Q: The target is human PTPN20, tyrosine-protein phosphatase non-receptor type 20, with this sequence: IMQEFMALELKNLPGEFNSGNQPSNREKNRYRDILPYDSTRVPLGKSKDYINASYIRIVNCGEEYFYIATQGPLLSTIDDFWQMVLENNSNVIAMITREIEGGIIKCYHYWPISLKKPLELKHFRVFLENYQILQYFIIRMFQVVEKSTGTSHSVKQLQFTKWPDHGTPASADSFIKYIRYARKSHLTGPMVVHCSAGIGRTGVFLCVDVVFCAIVKNCSFNIMDIVAQMREQRSGMVQTKEQYHFCYDIVLEV

The starting binder is a nanobody: QVQLQESGGGLVQPGGSLRLSCAASGFTFSSYRMSWVRQAPGEGREWVSGISSSGGSTDYADSVKGRFTIARDNVKNTLYLLMDSLKSDDTAVYYCAKEGRMTMKSDPEWFDSWGQGTQVTVSS

This is the structural model for those sequences.
């Protein structure tokens, strides 16, 4: 496991980060050194405007699994985030962070706070239709209305709230249930997955989701290969050896 | 068939106490984790507290820590919630919930069985 992670860390991957490094786009990045590759970044609208987000396609046993890996939205990028979700027809957002962890802001509160008052954005109105707070994650059902057309879209957000400030969860059971619930909820478009930077916890989620799908279909999988595919499409996916080890730990639990 | 019957709710003044009970039947109670979940009028459901199958491990929502105590009696097949220092924000219907066991072949259900609920009202 450790040797696999070190091999992944040492691999030189070709790719450029010109769009994220443009002066006009630097304020759109939560972390200045965590950027999407130009070739896989998610474009916004016809002008192909910038958001810190990457398309991820993972192939295993002839099946393709499609995701958007992205950072936790900033106050200035909330409109862009919802535009991305809608333009890609995504109905699931998996959020693997609390808004504030250890006194540090990890992600802005980009959704409506209550059932009574929608979130008013420049081009969209977002309604919280229902929510359920569970021990380890929160389920939120949104209706997103595009102001110009009146068209509406249903989006389910699943916020995992018990990832520890340091390391990985001691018990895999709650995270397993979370991932399987997210997969069961998926209907359309790529699954949008984010934590703070969109590479660490996000990478674990994607890896484990693909493994579970393979197990259900009685099909083989290779964790190193899955992580290698992700890293070709967003730099640094699965940030630490502890996170990499956790992917194996979860598989052993099933 | 799983049956969960809550009792012990009522009207109480702020600062007061209540003890909720949940009688369980139709399954091996001592083999399952159990929880209390509440729902205030016009709000979503909120997990309040959970307890391991043996009773050796408990956990609480931040909103109730230090005020509520969960317990179970595996001989009597009964789940309890002792509520102290009650506030108006604690007004809700309280449900006893059985946590489902997950396998790779079953649908992932967090709670697979619920009681009918018992009303707790905290008002001056």
């Amino acid at each position: 496991i450790m040797q696999e992670f070190m091999a992944l860390e040492l691999k030189n991957l070709p790719g450029e980060f010109n769009s994220g490094n443009q002066p006009s786009n630097r304020e759109k990045n939560r972390y200045r050194d965590i950027l999407p590759y130009d070739s896989t970044r998610v474009p916004l609208g016809k002008s192909k405007d910038y958001i810190n987000a990457s398309y991820i396609r993972i192939v295993n046993c002839g099946e393709e699994y499609f995701y958007i890996a992205t950072q936790g939205p900033l106050l200035s990028t909330i409109d862009d985030f919802w535009q991305m979700v809608l333009e890609n027809n995504s109905n699931v957002i998996a959020m693997i962070t609390r808004e504030i962890e250890g006194g540090i802001i990890k992600c802005y509160h980009y959704w409506p706070i209550s059932l009574k008052k929608p979130l008013e954005l420049k081009h969209f109105r977002v309604f919280l239709e229902n929510y359920q707070i569970l021990q380890y994650f929160i389920i939120r059902m949104f209706q997103v209305v595009e102001k110009s057309t009146g068209t509406s879209h249903s989006v389910k957000q699943l916020q995992f709230t018990k990832w520890p400030d340091h390391g990985t969860p001691a018990s895999a059971d709650s995270f397993i249930k979370y991932i399987r619930y997210a997969r069961k909820s998926h209907l359309t478009g790529p699954m949008v997955v984010h934590c703070s930077a969109g590479i660490g916890r996000t990478g674990v989620f994607l890896c484990v989701d693909v493994v579970f799908c393979a197990i259900v279909k009685n099909c083989s999988f290779n964790i190193m290969d899955i992580v290698a595919q992700m890293r070709e499409q967003r730099s640094g996916m699965v940030q630490t050896k502890e996170q990499y080890h956790f992917c194996y730990d979860i598989v052993l639990e099933v | 068939q799983v049956q969960l019957q809550e009792s012990g709710g009522g009207l109480v003044q702020p600062g007061g106490s209540l003890r909720l009970s949940c009688a369980a039947s139709g399954f091996t109670f001592s083999s399952y984790r159990m929880s209390w979940v509440r729902q205030a009028p016009g709000e979503g459901r909120e997990w309040v507290s959970g307890i391991s199958s043996s009773g050796g491990s408990t956990d609480y929502a931040d909103s109730v820590k230090g005020r509520f105590t969960i317990a179970r009696d595996n001989v009597k097949n009964t789940l309890y919630l002792l509520m102290d220092s009650l506030k108006s924000d604690d007004t809700a219907v309280y449900y006893c919930a059985k946590e489902g066991r997950m396998t790779m072949k079953s649908d992932p259900e967090w709670f697979d069985s619920w009681g009918q609920g018992t009303q707790v009202t905290v008002s001056s």

Where does it sit?

A: The structures and binding effects here are computed, not measured. Numbering runs sequentially along each chain, without an antibody scheme. Binder framework residues 43 to 47 lie along the target strand carrying Y131 and I133. CDR3 covers the target's helical K177, R180 and K184 and reaches two hydrophobic patches, one around L134 and F137, the other around F212, I215 and V254.

Q: Would the mutant with R33→H and D59→N outcompete the starting design?

A: No, it is predicted to lose badly. Binder D59, in CDR2, originally hydrogen-bonds to target Q135, which R33 in CDR1 only grazes. The mutant cannot be placed reliably, so its contacts are unknown, and neither substitution can be blamed alone.

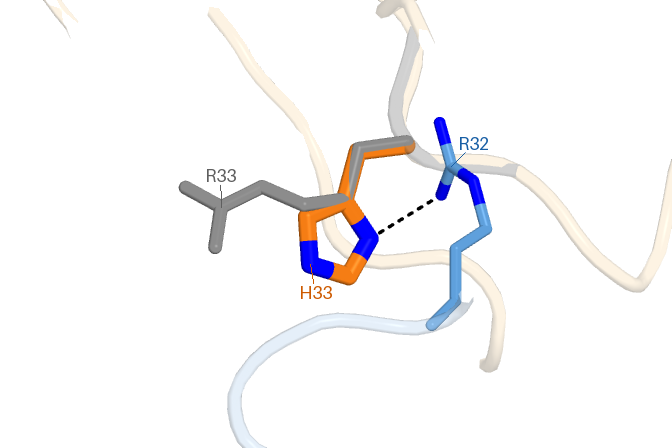
R33→H near target R32, with the old binder overlaid on the new pose (old side chain gray, new orange, target blue). Each close-up shows one of several predicted models, with close polar atoms joined by dashes; some don't hold up in repeat predictions, and the text doesn't count them.

Q: Does D59→M alone improve affinity?

A: No, predicted affinity drops sharply, and the start remains the running best. Again the pose is uncertain. Binder D59's hydrogen bond to target Q135 may help anchor the nanobody, and methionine would be a poor stand-in for that carboxylate.

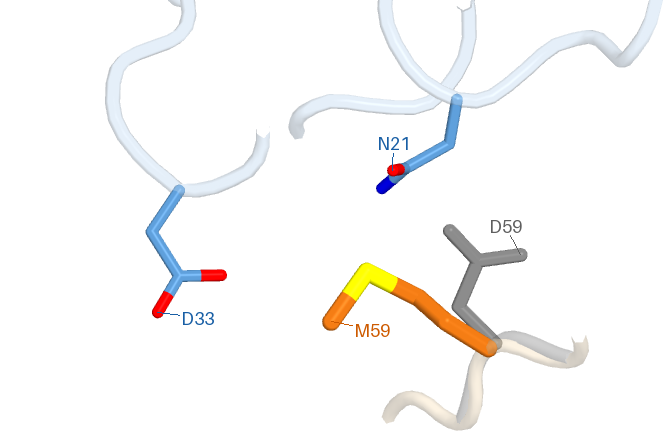
D59→M with target N21 and D33, the old binder overlaid on the new pose.

Q: Is M102→W with D107→L, both in CDR3, an improvement on the running best?

A: Yes, a large predicted improvement, making this the running best. Binder W102 keeps methionine's contacts with target I176 and K177, though not R180. Where D107 merely brushed target K184, L107 rests against R180, Y181 and K184, with a backbone hydrogen bond to the last. Leucine probably suits the ring and long hydrocarbon stems there, although the two substitutions share the credit.

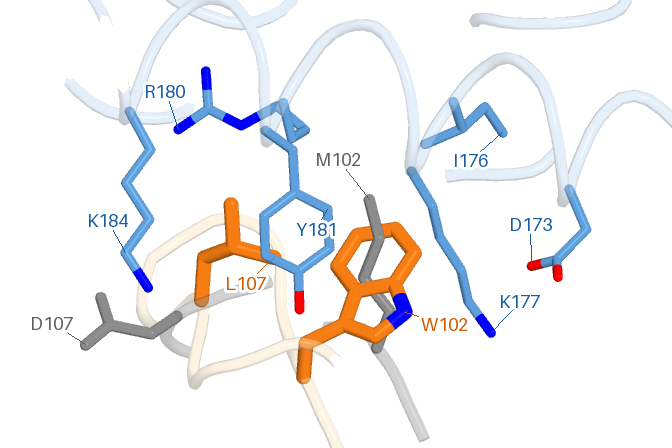
M102→W and D107→L among target D173, I176, K177, R180, Y181 and K184.

Q: Does L107→G with E109→W improve complementarity at the interface?

A: No, modelled binding worsens greatly. Glycine gives up leucine's packing against target R180, Y181 and K184. Tryptophan forfeits binder E109's salt bridge to target K184 and finds no lasting partner. Either loss could matter.

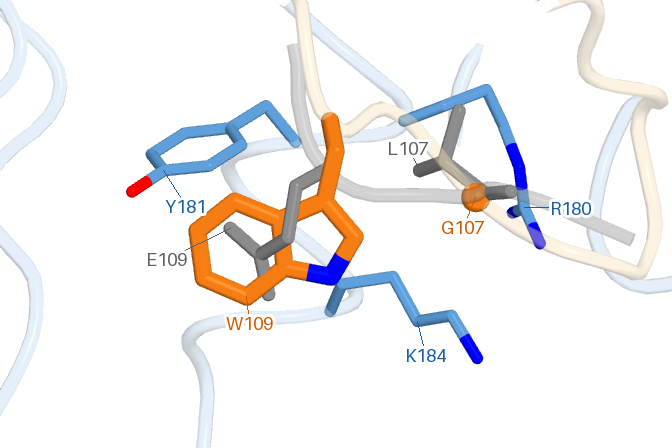
L107→G and E109→W beside target R180, Y181 and K184.

Q: M104→Y with E109→Q: keep or toss?

A: Toss; predicted binding is far worse. Binder Y104 retains target F212, I215 and V254 but loses R180, while neutral Q109 loses the salt bridge to target K184. Both mutants lacking the acid at 109 fare poorly, suggesting that its charge helps, though neither isolates it.

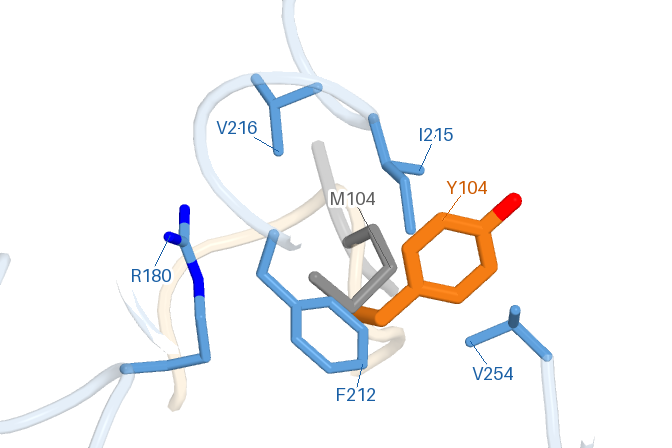
M104→Y with target R180, F212, I215, V216 and V254.

Q: Would the mutant with K105→Q and W110→L outcompete the running best?

A: Plausibly not; they look evenly matched in prediction, so the running best stays. Binder position 105 only skims the target either way. L110 holds on to target L134 and F137 and trades K177 for Y181, so this patch seems to accept a smaller hydrophobic side chain.

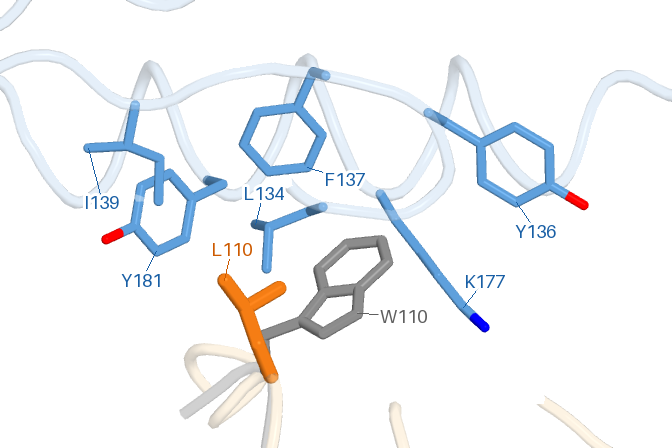
W110→L with target L134, Y136, F137, I139, K177 and Y181.

Q: Does M104→L with K105→Y improve affinity?

A: Yes, computed affinity improves, and both carry forward. Binder L104 meets the same target residues as methionine: R180, F212, I215 and V254. Y105 settles against target V216, which lysine hardly reached. The gain may come from that added surface, from leucine's lower flexibility, or both.

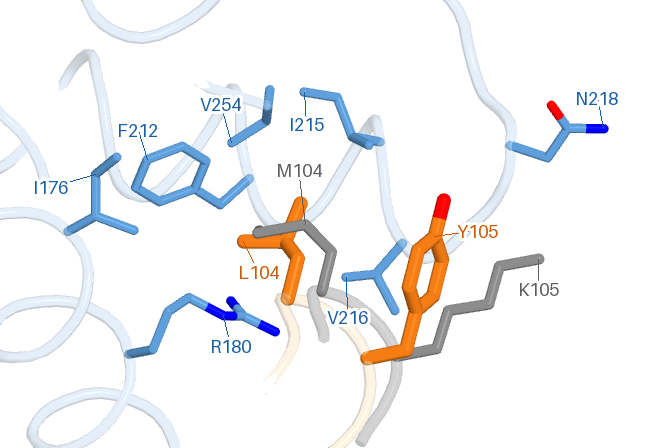
M104→L and K105→Y with target R180, F212, I215, V216 and V254.

Q: Is L104→G with W110→F an improvement on the running best?

A: No, a predicted step backward. Glycine leaves only a faint contact with target F212, and binder Y105 loses target V216. F110 keeps target L134 and F137, exchanging Y136 and K177 for Y181. Since L110 made the same contacts without evident cost, the missing side chain at 104 is the likelier cause.

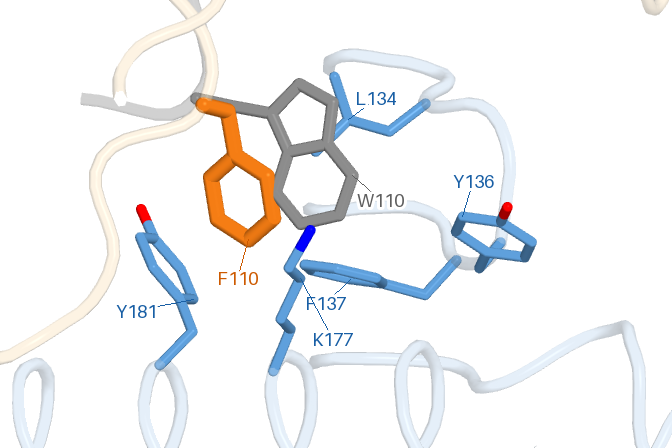
W110→F with target L134, Y136, F137, K177 and Y181.

Q: Does L104→W improve complementarity?

A: No, modelled binding worsens. Tryptophan keeps target F212 and V254 but swaps R180 and I215 for I176 and E253. As the only substitution, it accounts for the drop, perhaps because its double ring fits this patch less well than leucine.

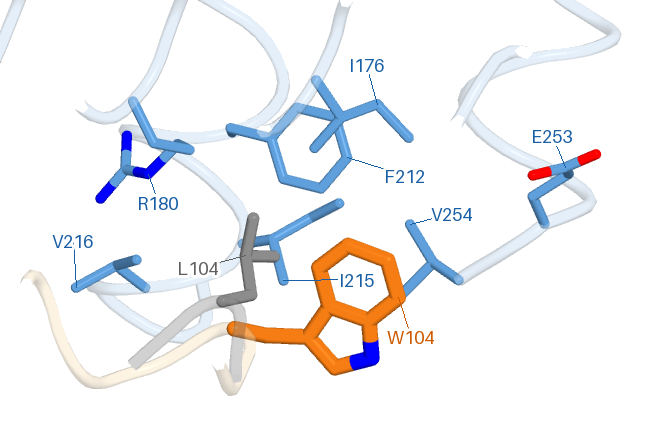
L104→W with target I176, R180, F212, I215, E253 and V254.

Q: R33→T with W102→K: keep or toss?

A: Toss; binding is expected to be much worse. In the running best, binder R33 hydrogen-bonds to target Q135, and threonine loses that bond. K102 gains a salt bridge to target D173 but leaves I176 and brings its positive charge close to K177. Binder L104 also slips off target R180 and F212. These costs apparently outweigh the new bridge.

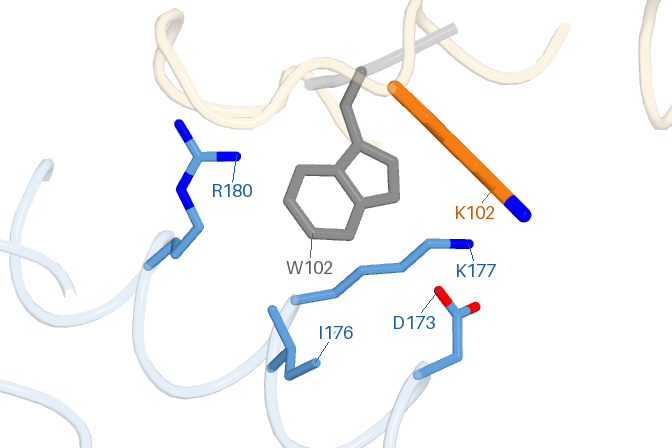
W102→K with target D173, I176, K177 and R180.

Q: Would the mutant with E109→D and W110→Y outcompete the running best?

A: Yes, it is predicted to, and it becomes the running best. Binder E109 is by now only in glancing contact with target Y181 and K184, whereas the shorter D109 forms a salt bridge with K184. Y110 keeps target L134 and F137, trading Y136 and K177 for packing and a backbone hydrogen bond with Y181. Binder L107 also regains target Y181. Either substitution could be responsible.

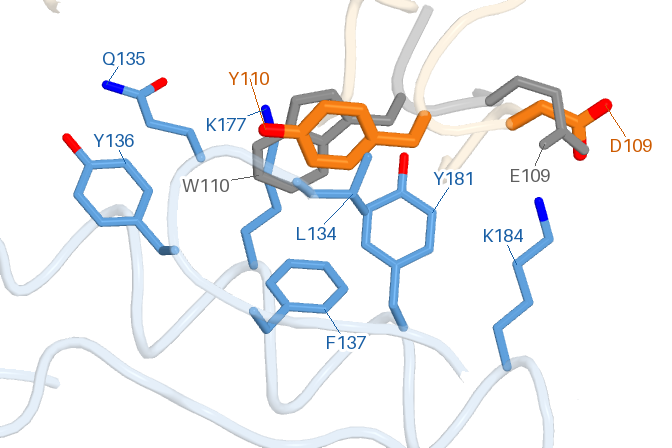
E109→D and W110→Y with target L134, Y136, F137, K177, Y181 and K184.

Q: Does W102→Q with Y105→M improve affinity?

A: No, predicted affinity drops. Tryptophan lay against target I176 and K177, but glutamine only brushes K177 and R180. M105 still meets target V216, as tyrosine did, which points tentatively to the loss at binder position 102.

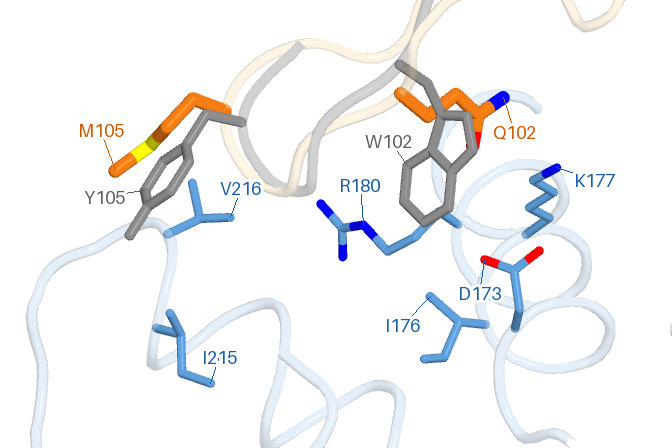
W102→Q and Y105→M with target D173, I176, K177, R180, I215 and V216.

Q: Is L104→Y with P108→D an improvement on the running best?

A: No, they are predicted to be roughly equal, and neither substitution is kept. Binder Y104 shifts from target R180 and I215 to I176 and E253, as tryptophan did, but also hydrogen-bonds to D173 and E253, which may compensate. D108 preserves proline's backbone hydrogen bond to target Y181.

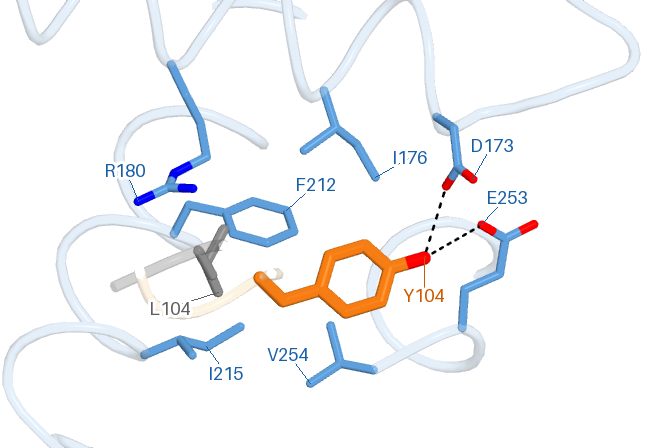
L104→Y with target D173, I176, R180, F212, I215, E253 and V254.

Q: Does W102→Y with Y110→D improve complementarity?

A: No, computed binding worsens greatly. Binder Y102 keeps target I176 and K177. D110 still touches target L134 and gains a hydrogen bond to Q132, but abandons F137 and Y181. The binder's R33 and E99 also lose their links to target Q135 and K177. A small, charged side chain on a hydrophobic patch is the likelier problem.

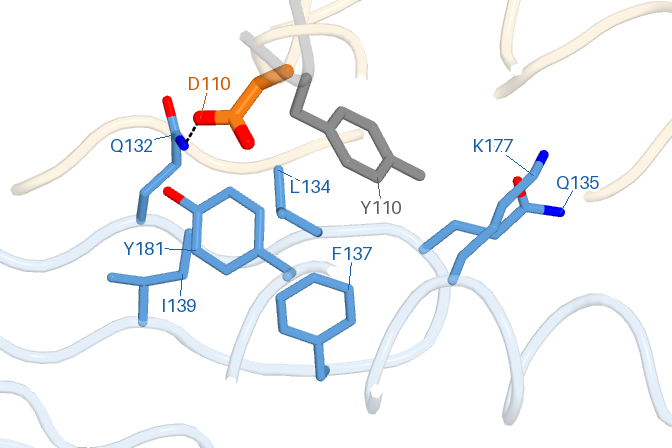
Y110→D with target Q132, L134, Q135, F137, K177 and Y181.

Q: Which design ranks best overall?

A: The one carrying M102→W, M104→L, K105→Y, D107→L, E109→D and W110→Y. It is predicted to bind far better than the start, with a confidently modelled interface.

Its sequence is: QVQLQESGGGLVQPGGSLRLSCAASGFTFSSYRMSWVRQAPGEGREWVSGISSSGGSTDYADSVKGRFTIARDNVKNTLYLLMDSLKSDDTAVYYCAKEGRWTLYSLPDYFDSWGQGTQVTVSS

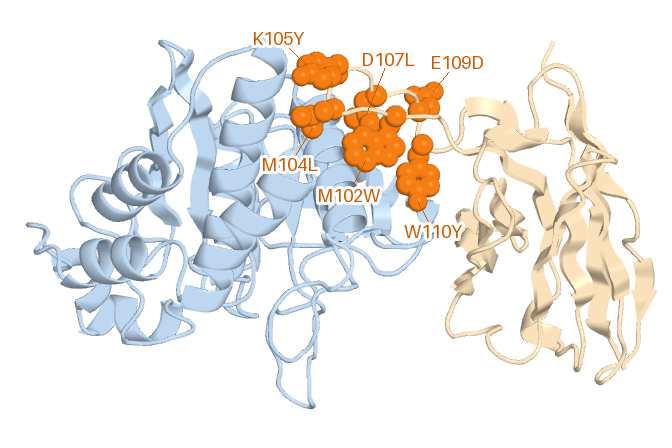
The final complex, with the target pale blue, the binder pale orange and side chains that differ from the start as orange spheres.

Q: What does this target want from a binder?

A: The predictions favor a largely hydrophobic CDR3 supported by polar anchors. The binder's R45 and W47 pair through their backbones with the target strand around I133, while its R33 and D59 hydrogen-bond to target Q135. Acids at binder 99 and 109 meet target K177 and K184.

For packing, they favor tryptophan at binder 102 against target I176 and K177, leucine at 104 against F212, I215 and V254, and leucine at 107 across R180, Y181 and K184. Binder 110 suits a hydrophobic side chain over target L134 and F137, with tyrosine in the best design. Binder 105, a tyrosine against target V216, and 108 appear more forgiving.

They disfavor methionine at binder 59 and tryptophan at 104. Less certainly, because these substitutions come in pairs, they also argue against glycine at 104 or 107, lysine or glutamine at 102, aspartate at 110, and losing R33 or the acid at 109.